Mutating a minibinder against a Planococcaceae SnoaL-like protein

The target was a SnoaL-like protein from Planococcaceae: MNADQLLATADVESVDSALKEYGDNASILVHPEMLNRMMEHFPDIFTKQGETIHYRSTHAISVHNGKDGAIEVLEVG

The starting minibinder was: SRRITFPEEAALEAVEVVLAELGHPSIRPTLEVEGDVLVFTLSSEDGEPLSETDPEIRDVIAEIERVFRGRNVRIRVV

Here is the predicted structure of the unmutated complex.
Amino acid sequence: MNADQLLATADVESVDSALKEYGDNASILVHPEMLNRMMEHFPDIFTKQGETIHYRSTHAISVHNGKDGAIEVLEVG
Amino acid sequence: SRRITFPEEAALEAVEVVLAELGHPSIRPTLEVEGDVLVFTLSSEDGEPLSETDPEIRDVIAEIERVFRGRNVRIRVV
């Protein structure tokens, strides 16, 4: 497993774990470079709906260009 | 909101893979998380100092930066 695949896998696992705590009302905020890598290695779990990408059919994805690269799970309010 | 913590074990494993693929299995990485910055320290197993101006070390640094794109990383050599 190469380094890109290792990190993409770890990111998906971390997102899935966080989503179990939030349920269907959660959205995901992520750096576009990290999103692109996850989509490259796990294309089947991302769905495009117009200009919006959904994670596992349910969770809307928003992007940010912050330098910290954090992934954040947000409750949709 | 909830910020997802970075999986440190996976981060170190990724750097170890980079080092091995670039031909430096004797370089040891350590990771310290300082706020939102991943600080990797690279050292030689044999204790010889590493140099940031060495082209081979610069190649390692560049590949780590590429692999961790989108994240805030800092790479030190000793």

All structures and binding effects here came from computation rather than measurement.

Regarding Ala10Leu, the binder was predicted to hold the target more tightly. Ala10, in the binder's first helix, had only grazed target Leu7 and Ala10, whereas leucine packed against target Thr9 and Ala10. The longer nonpolar side chain probably covered that helix better. This variant became the current lead.

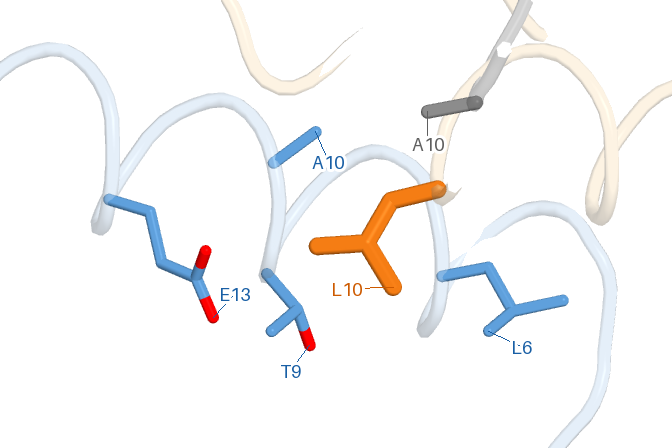
Ala10Leu, with the old side chain gray, the new one orange, and target Leu6, Thr9, Ala10 and Glu13 blue. These views use one predicted model apiece and draw its polar contacts as dashes; the discussion ignores those that don't recur across predictions.

What Thr5Gln did, basically, was leave predicted binding about where it was. This binder loop residue went from brushing target Ser14 and Ser17 to brushing Glu13, so neither side chain seemed to contribute much. Threonine stayed.

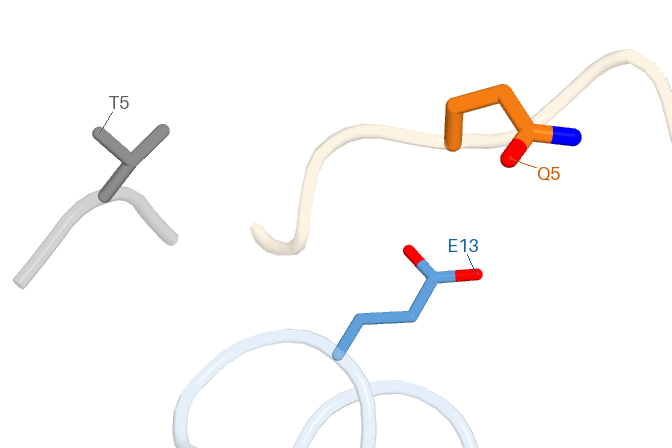
Thr5Gln near target Glu13, with the old binder laid onto the new pose.

The model's answer for Arg71Leu was severely impaired binding. Binder loop residue Arg71 had formed a salt bridge with target Asp11 and leaned on Met34. Leucine kept the Met34 contact and reached target Gly69 but could not pair with a carboxylate, which likely explained the drop.

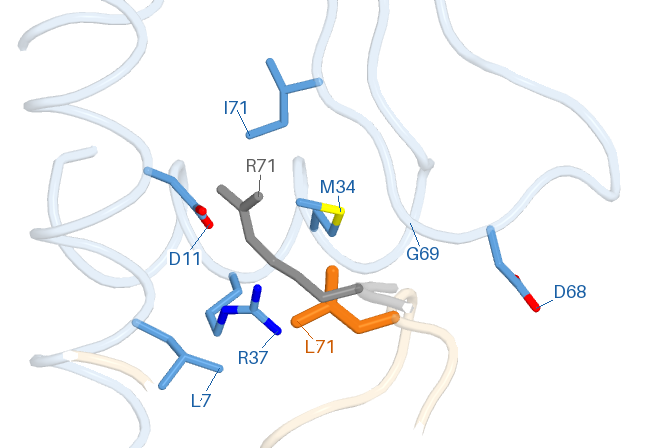
Arg71Leu amid target Leu7, Asp11, Met34, Arg37, Asp68, Gly69 and Ile71.

Once Gly70Leu was introduced, binding was expected to fall below the current lead's. The binder's loop glycine had made only faint contacts, while leucine met target Glu33 and Met34 and formed a backbone hydrogen bond with target Gly69. Neighboring binder Arg69 lost its packing against Glu33, however, suggesting that the loop accommodated a side chain poorly.

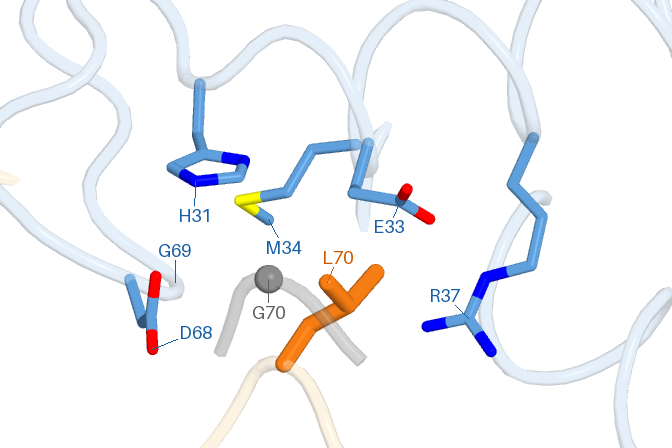
Gly70Leu with target His31, Glu33, Met34, Arg37, Asp68 and Gly69.

The Val17Thr variant was predicted to bind about as tightly as the current lead. Valine, in the binder's first helix, had rested on target Asn2, Ala3 and Leu6. Threonine kept the first two, its similar branched shape apparently sufficing, but it was not carried forward.

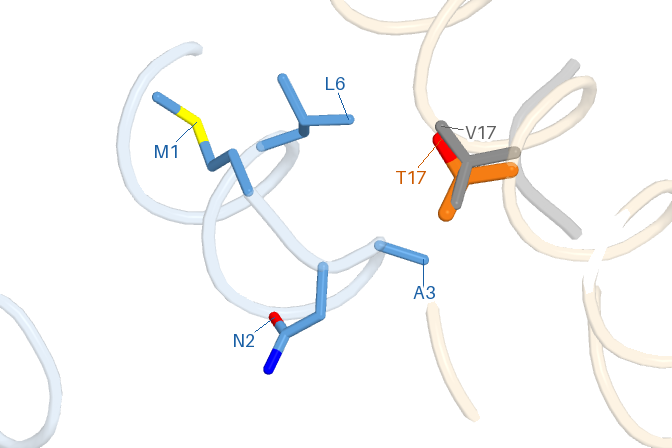
Val17Thr beside target Met1, Asn2, Ala3 and Leu6.

Judged against the current lead, Arg2Phe greatly diminished predicted binding. Arg2, in the binder's N-terminal loop, had lain against target Tyr22 and formed a salt bridge with Glu75. The variant could not be placed reliably on the target, so the cause remained unclear.

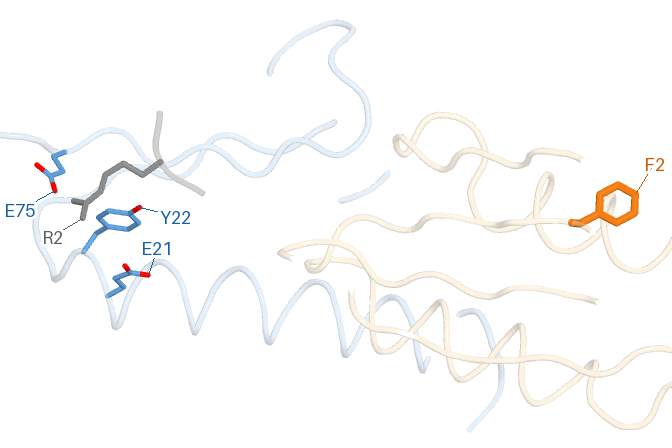
Arg2Phe laid onto the earlier design's pose, with target Glu21, Tyr22 and Glu75.

As for Phe68Met, the binder was predicted to hold on far more loosely. Both side chains reached target Leu7 from the binder's second helix, but with methionine, binder Pro7, Leu10 and Ala14 each lost a contact. The rigid aromatic ring may have helped position the first helix in a way that flexible methionine could not.

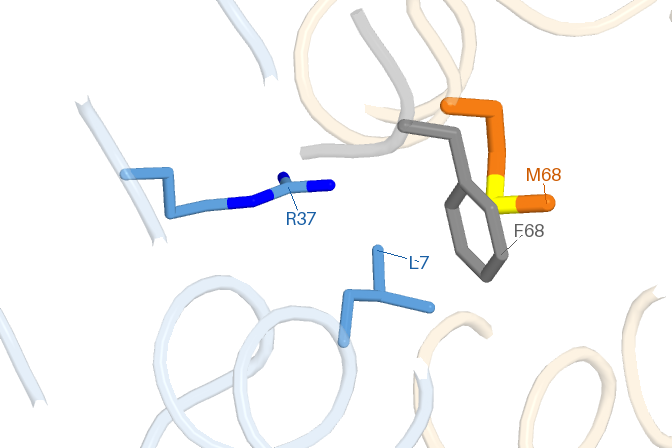
Phe68Met with target Leu7 and Arg37.

What Pro7Thr did was reduce predicted binding. Proline, early in the binder's first helix, had sat against target Ala10, while threonine found no consistent partner. Binder Leu10 and Ala14 also slipped off target Thr9 and Ala3, respectively, so the helix probably sat less snugly.

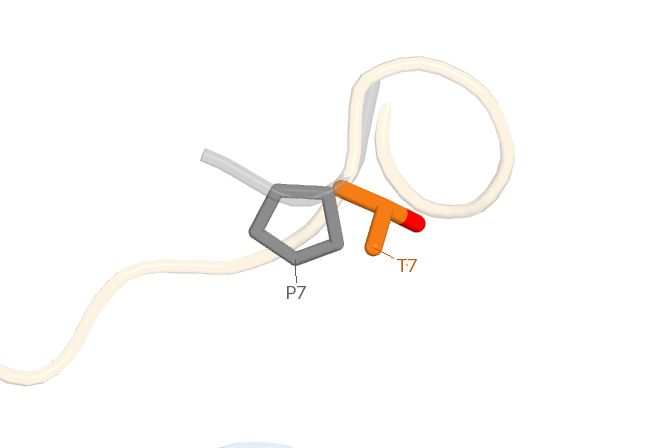
Pro7Thr, with the old binder laid onto the new pose.

For Val18Leu, the model returned sharply impaired binding. Leucine, in the binder's first helix, turned a glancing contact with target Ala3 into real packing, but binder Pro7, Leu10 and Ala14 lost contacts with target Ala10, Thr9 and Ala3, respectively. The extra bulk plausibly propped the helices apart.

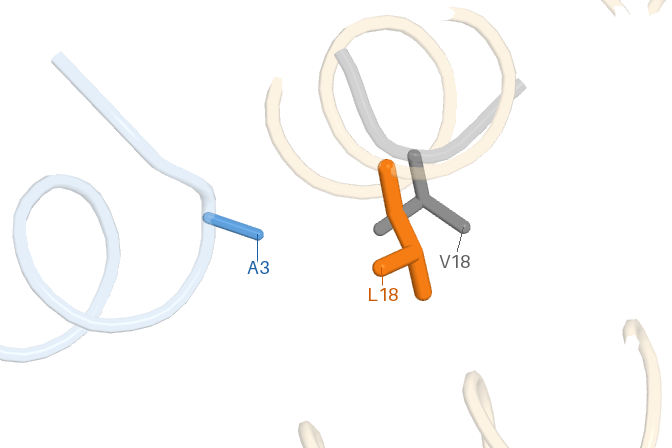
Val18Leu next to target Ala3.

With Leu10Thr in place, binding was expected to decrease relative to the current lead. The binder's leucine had covered target Thr9 and Ala10, while threonine merely skimmed target Leu6, Leu7 and Ala10. Like the original alanine, it seemed too short for the job.

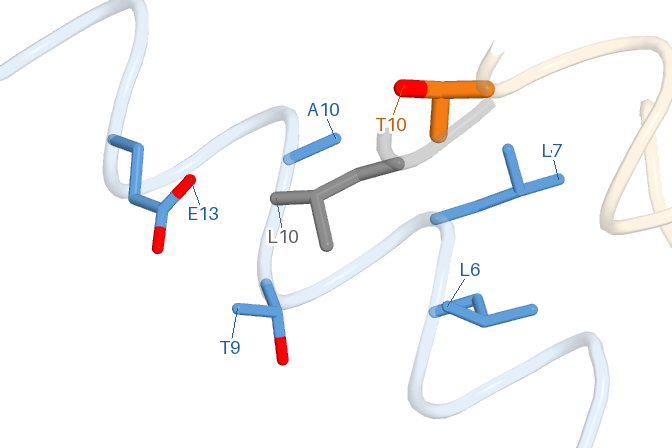
Leu10Thr facing target Leu6, Leu7, Thr9, Ala10 and Glu13.

The Pro7Gln variant was predicted to bind more tightly than the current lead. Glutamine kept proline's contact with target Ala10 and extended to Ser14, while binder Phe6 settled against target Glu13. Its reach, which threonine lacked, probably suited this partly polar patch. Although binder Arg2 and Ile4 lost contacts, this variant, carrying Ala10Leu too, became the current lead.

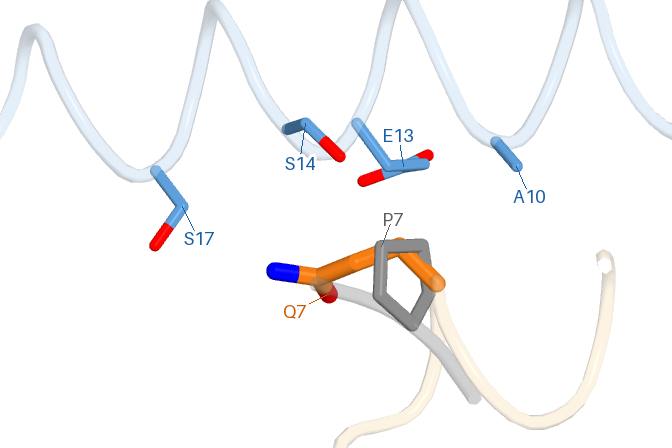
Pro7Gln with target Ala10, Glu13, Ser14 and Ser17.

Compared with that new lead, Arg71Glu gave much weaker computed binding. Glutamate preserved the packing against target Leu7 and Met34 and formed a salt bridge with target Arg37, previously a like-charged neighbor. But it also put a negative charge beside target Asp11, arginine's former partner. The Asp11 pairing appeared to be worth much more.

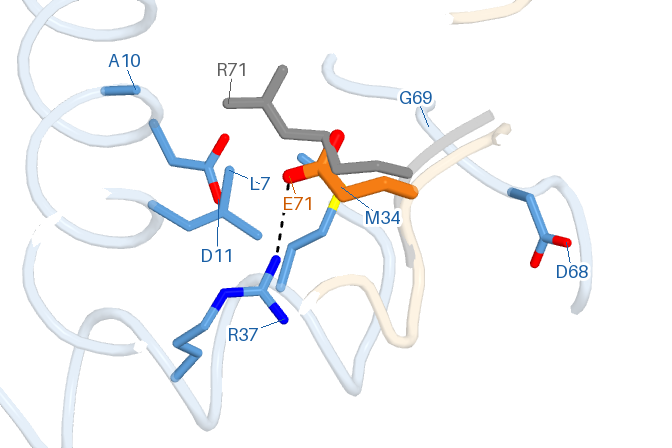
Arg71Glu amid target Leu7, Ala10, Asp11, Met34, Arg37, Asp68 and Gly69.

Regarding Glu13Pro, the prediction was far looser binding. Both binder residues only grazed target Leu6, so their own contacts explained little. Proline lacks a backbone amide hydrogen and may have distorted the first helix. Consistent with that, binder Phe6 left target Glu13, and binder Gln7 shifted from target Ala10 toward Ser17.

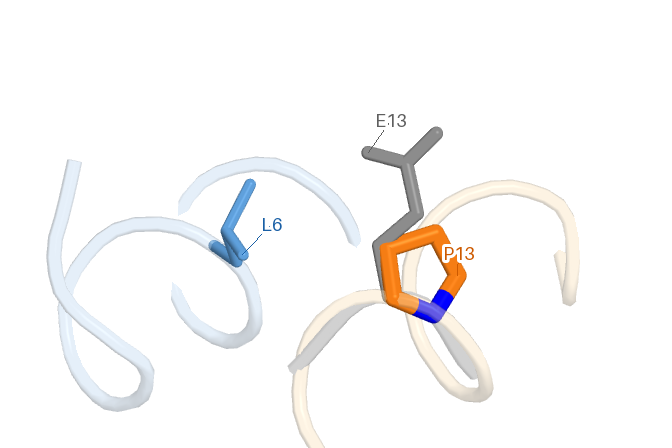
Glu13Pro near target Leu6.

What Gly70Ser did was cut predicted binding steeply. In the current lead, the binder's glycine shared a backbone hydrogen bond with target Gly69. Serine lost it, though it contacted target His31, Glu33 and Met34 and hydrogen-bonded to Arg37. Binder Arg69 and Arg71 each lost a contact too. Together with Gly70Leu, this suggested that the loop needed glycine's small size or backbone freedom.

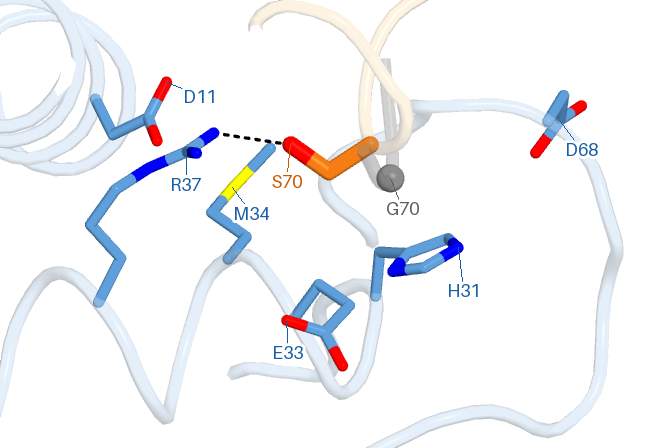
Gly70Ser with target Asp11, His31, Glu33, Met34, Arg37 and Asp68.

The modelled result for Arg71Ser was heavily impaired binding. Short, neutral serine gave up both the salt bridge to target Asp11 and the packing against Leu7 and Met34, leaving only light contact with target Met34 and Gly69. Losing the Asp11 pairing was common to all three replacements, making it the likeliest cause.

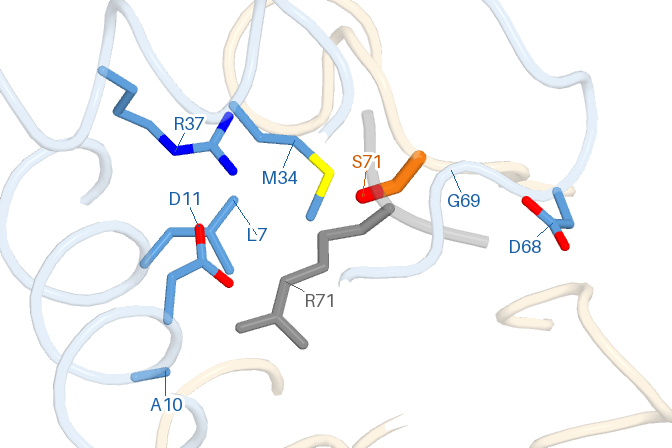
Arg71Ser amid target Leu7, Ala10, Asp11, Met34, Arg37, Asp68 and Gly69.

Once Arg2Pro was introduced, binding was expected to stay roughly level with the current lead. Binder Arg2 no longer had a stable target contact, and proline made none either. Arginine thus looked dispensable in this background, though the mutation was not kept.

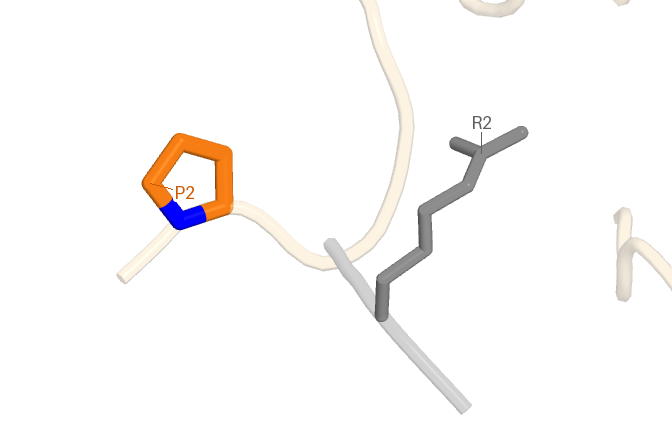
Arg2Pro, with the old binder laid onto the new pose.

The best design overall combined Ala10Leu and Pro7Gln. It had a confidently modelled interface and was predicted to bind far better than the start. Its sequence was: SRRITFQEELALEAVEVVLAELGHPSIRPTLEVEGDVLVFTLSSEDGEPLSETDPEIRDVIAEIERVFRGRNVRIRVV

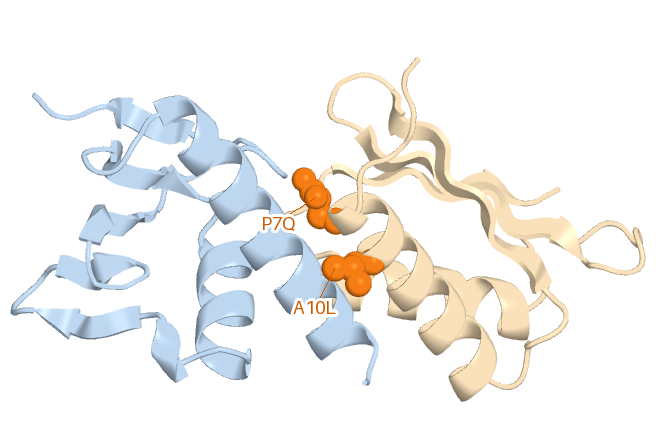
The final complex, with the target pale blue, the binder pale orange, and the Ala10Leu and Pro7Gln side chains as orange spheres.

The predictions favored a binder whose first helix lay closely along the target's N-terminal helix. That meant a long polar glutamine at binder position 7 reaching target Ala10 and Ser14, a sizable nonpolar leucine at position 10 over target Thr9 and Ala10, and compact valine or threonine at position 17. Binder Phe6 and Ala14 added packing but were never varied.

Elsewhere, they favored aromatic binder Phe68 against target Leu7, glycine at binder position 70, and a long, positive Arg71 paired with target Asp11. Binder Arg66 and Arg69 formed salt bridges with target Asp4 and Glu33, and binder Val67 and Asn72 added packing, all untested by mutation. The predictions argued against threonine at binder positions 7 and 10, phenylalanine at 2, proline at 13, extra bulk at 18, and every replacement tried at 68, 70 and 71. New local contacts often failed to help when nearby residues lost theirs.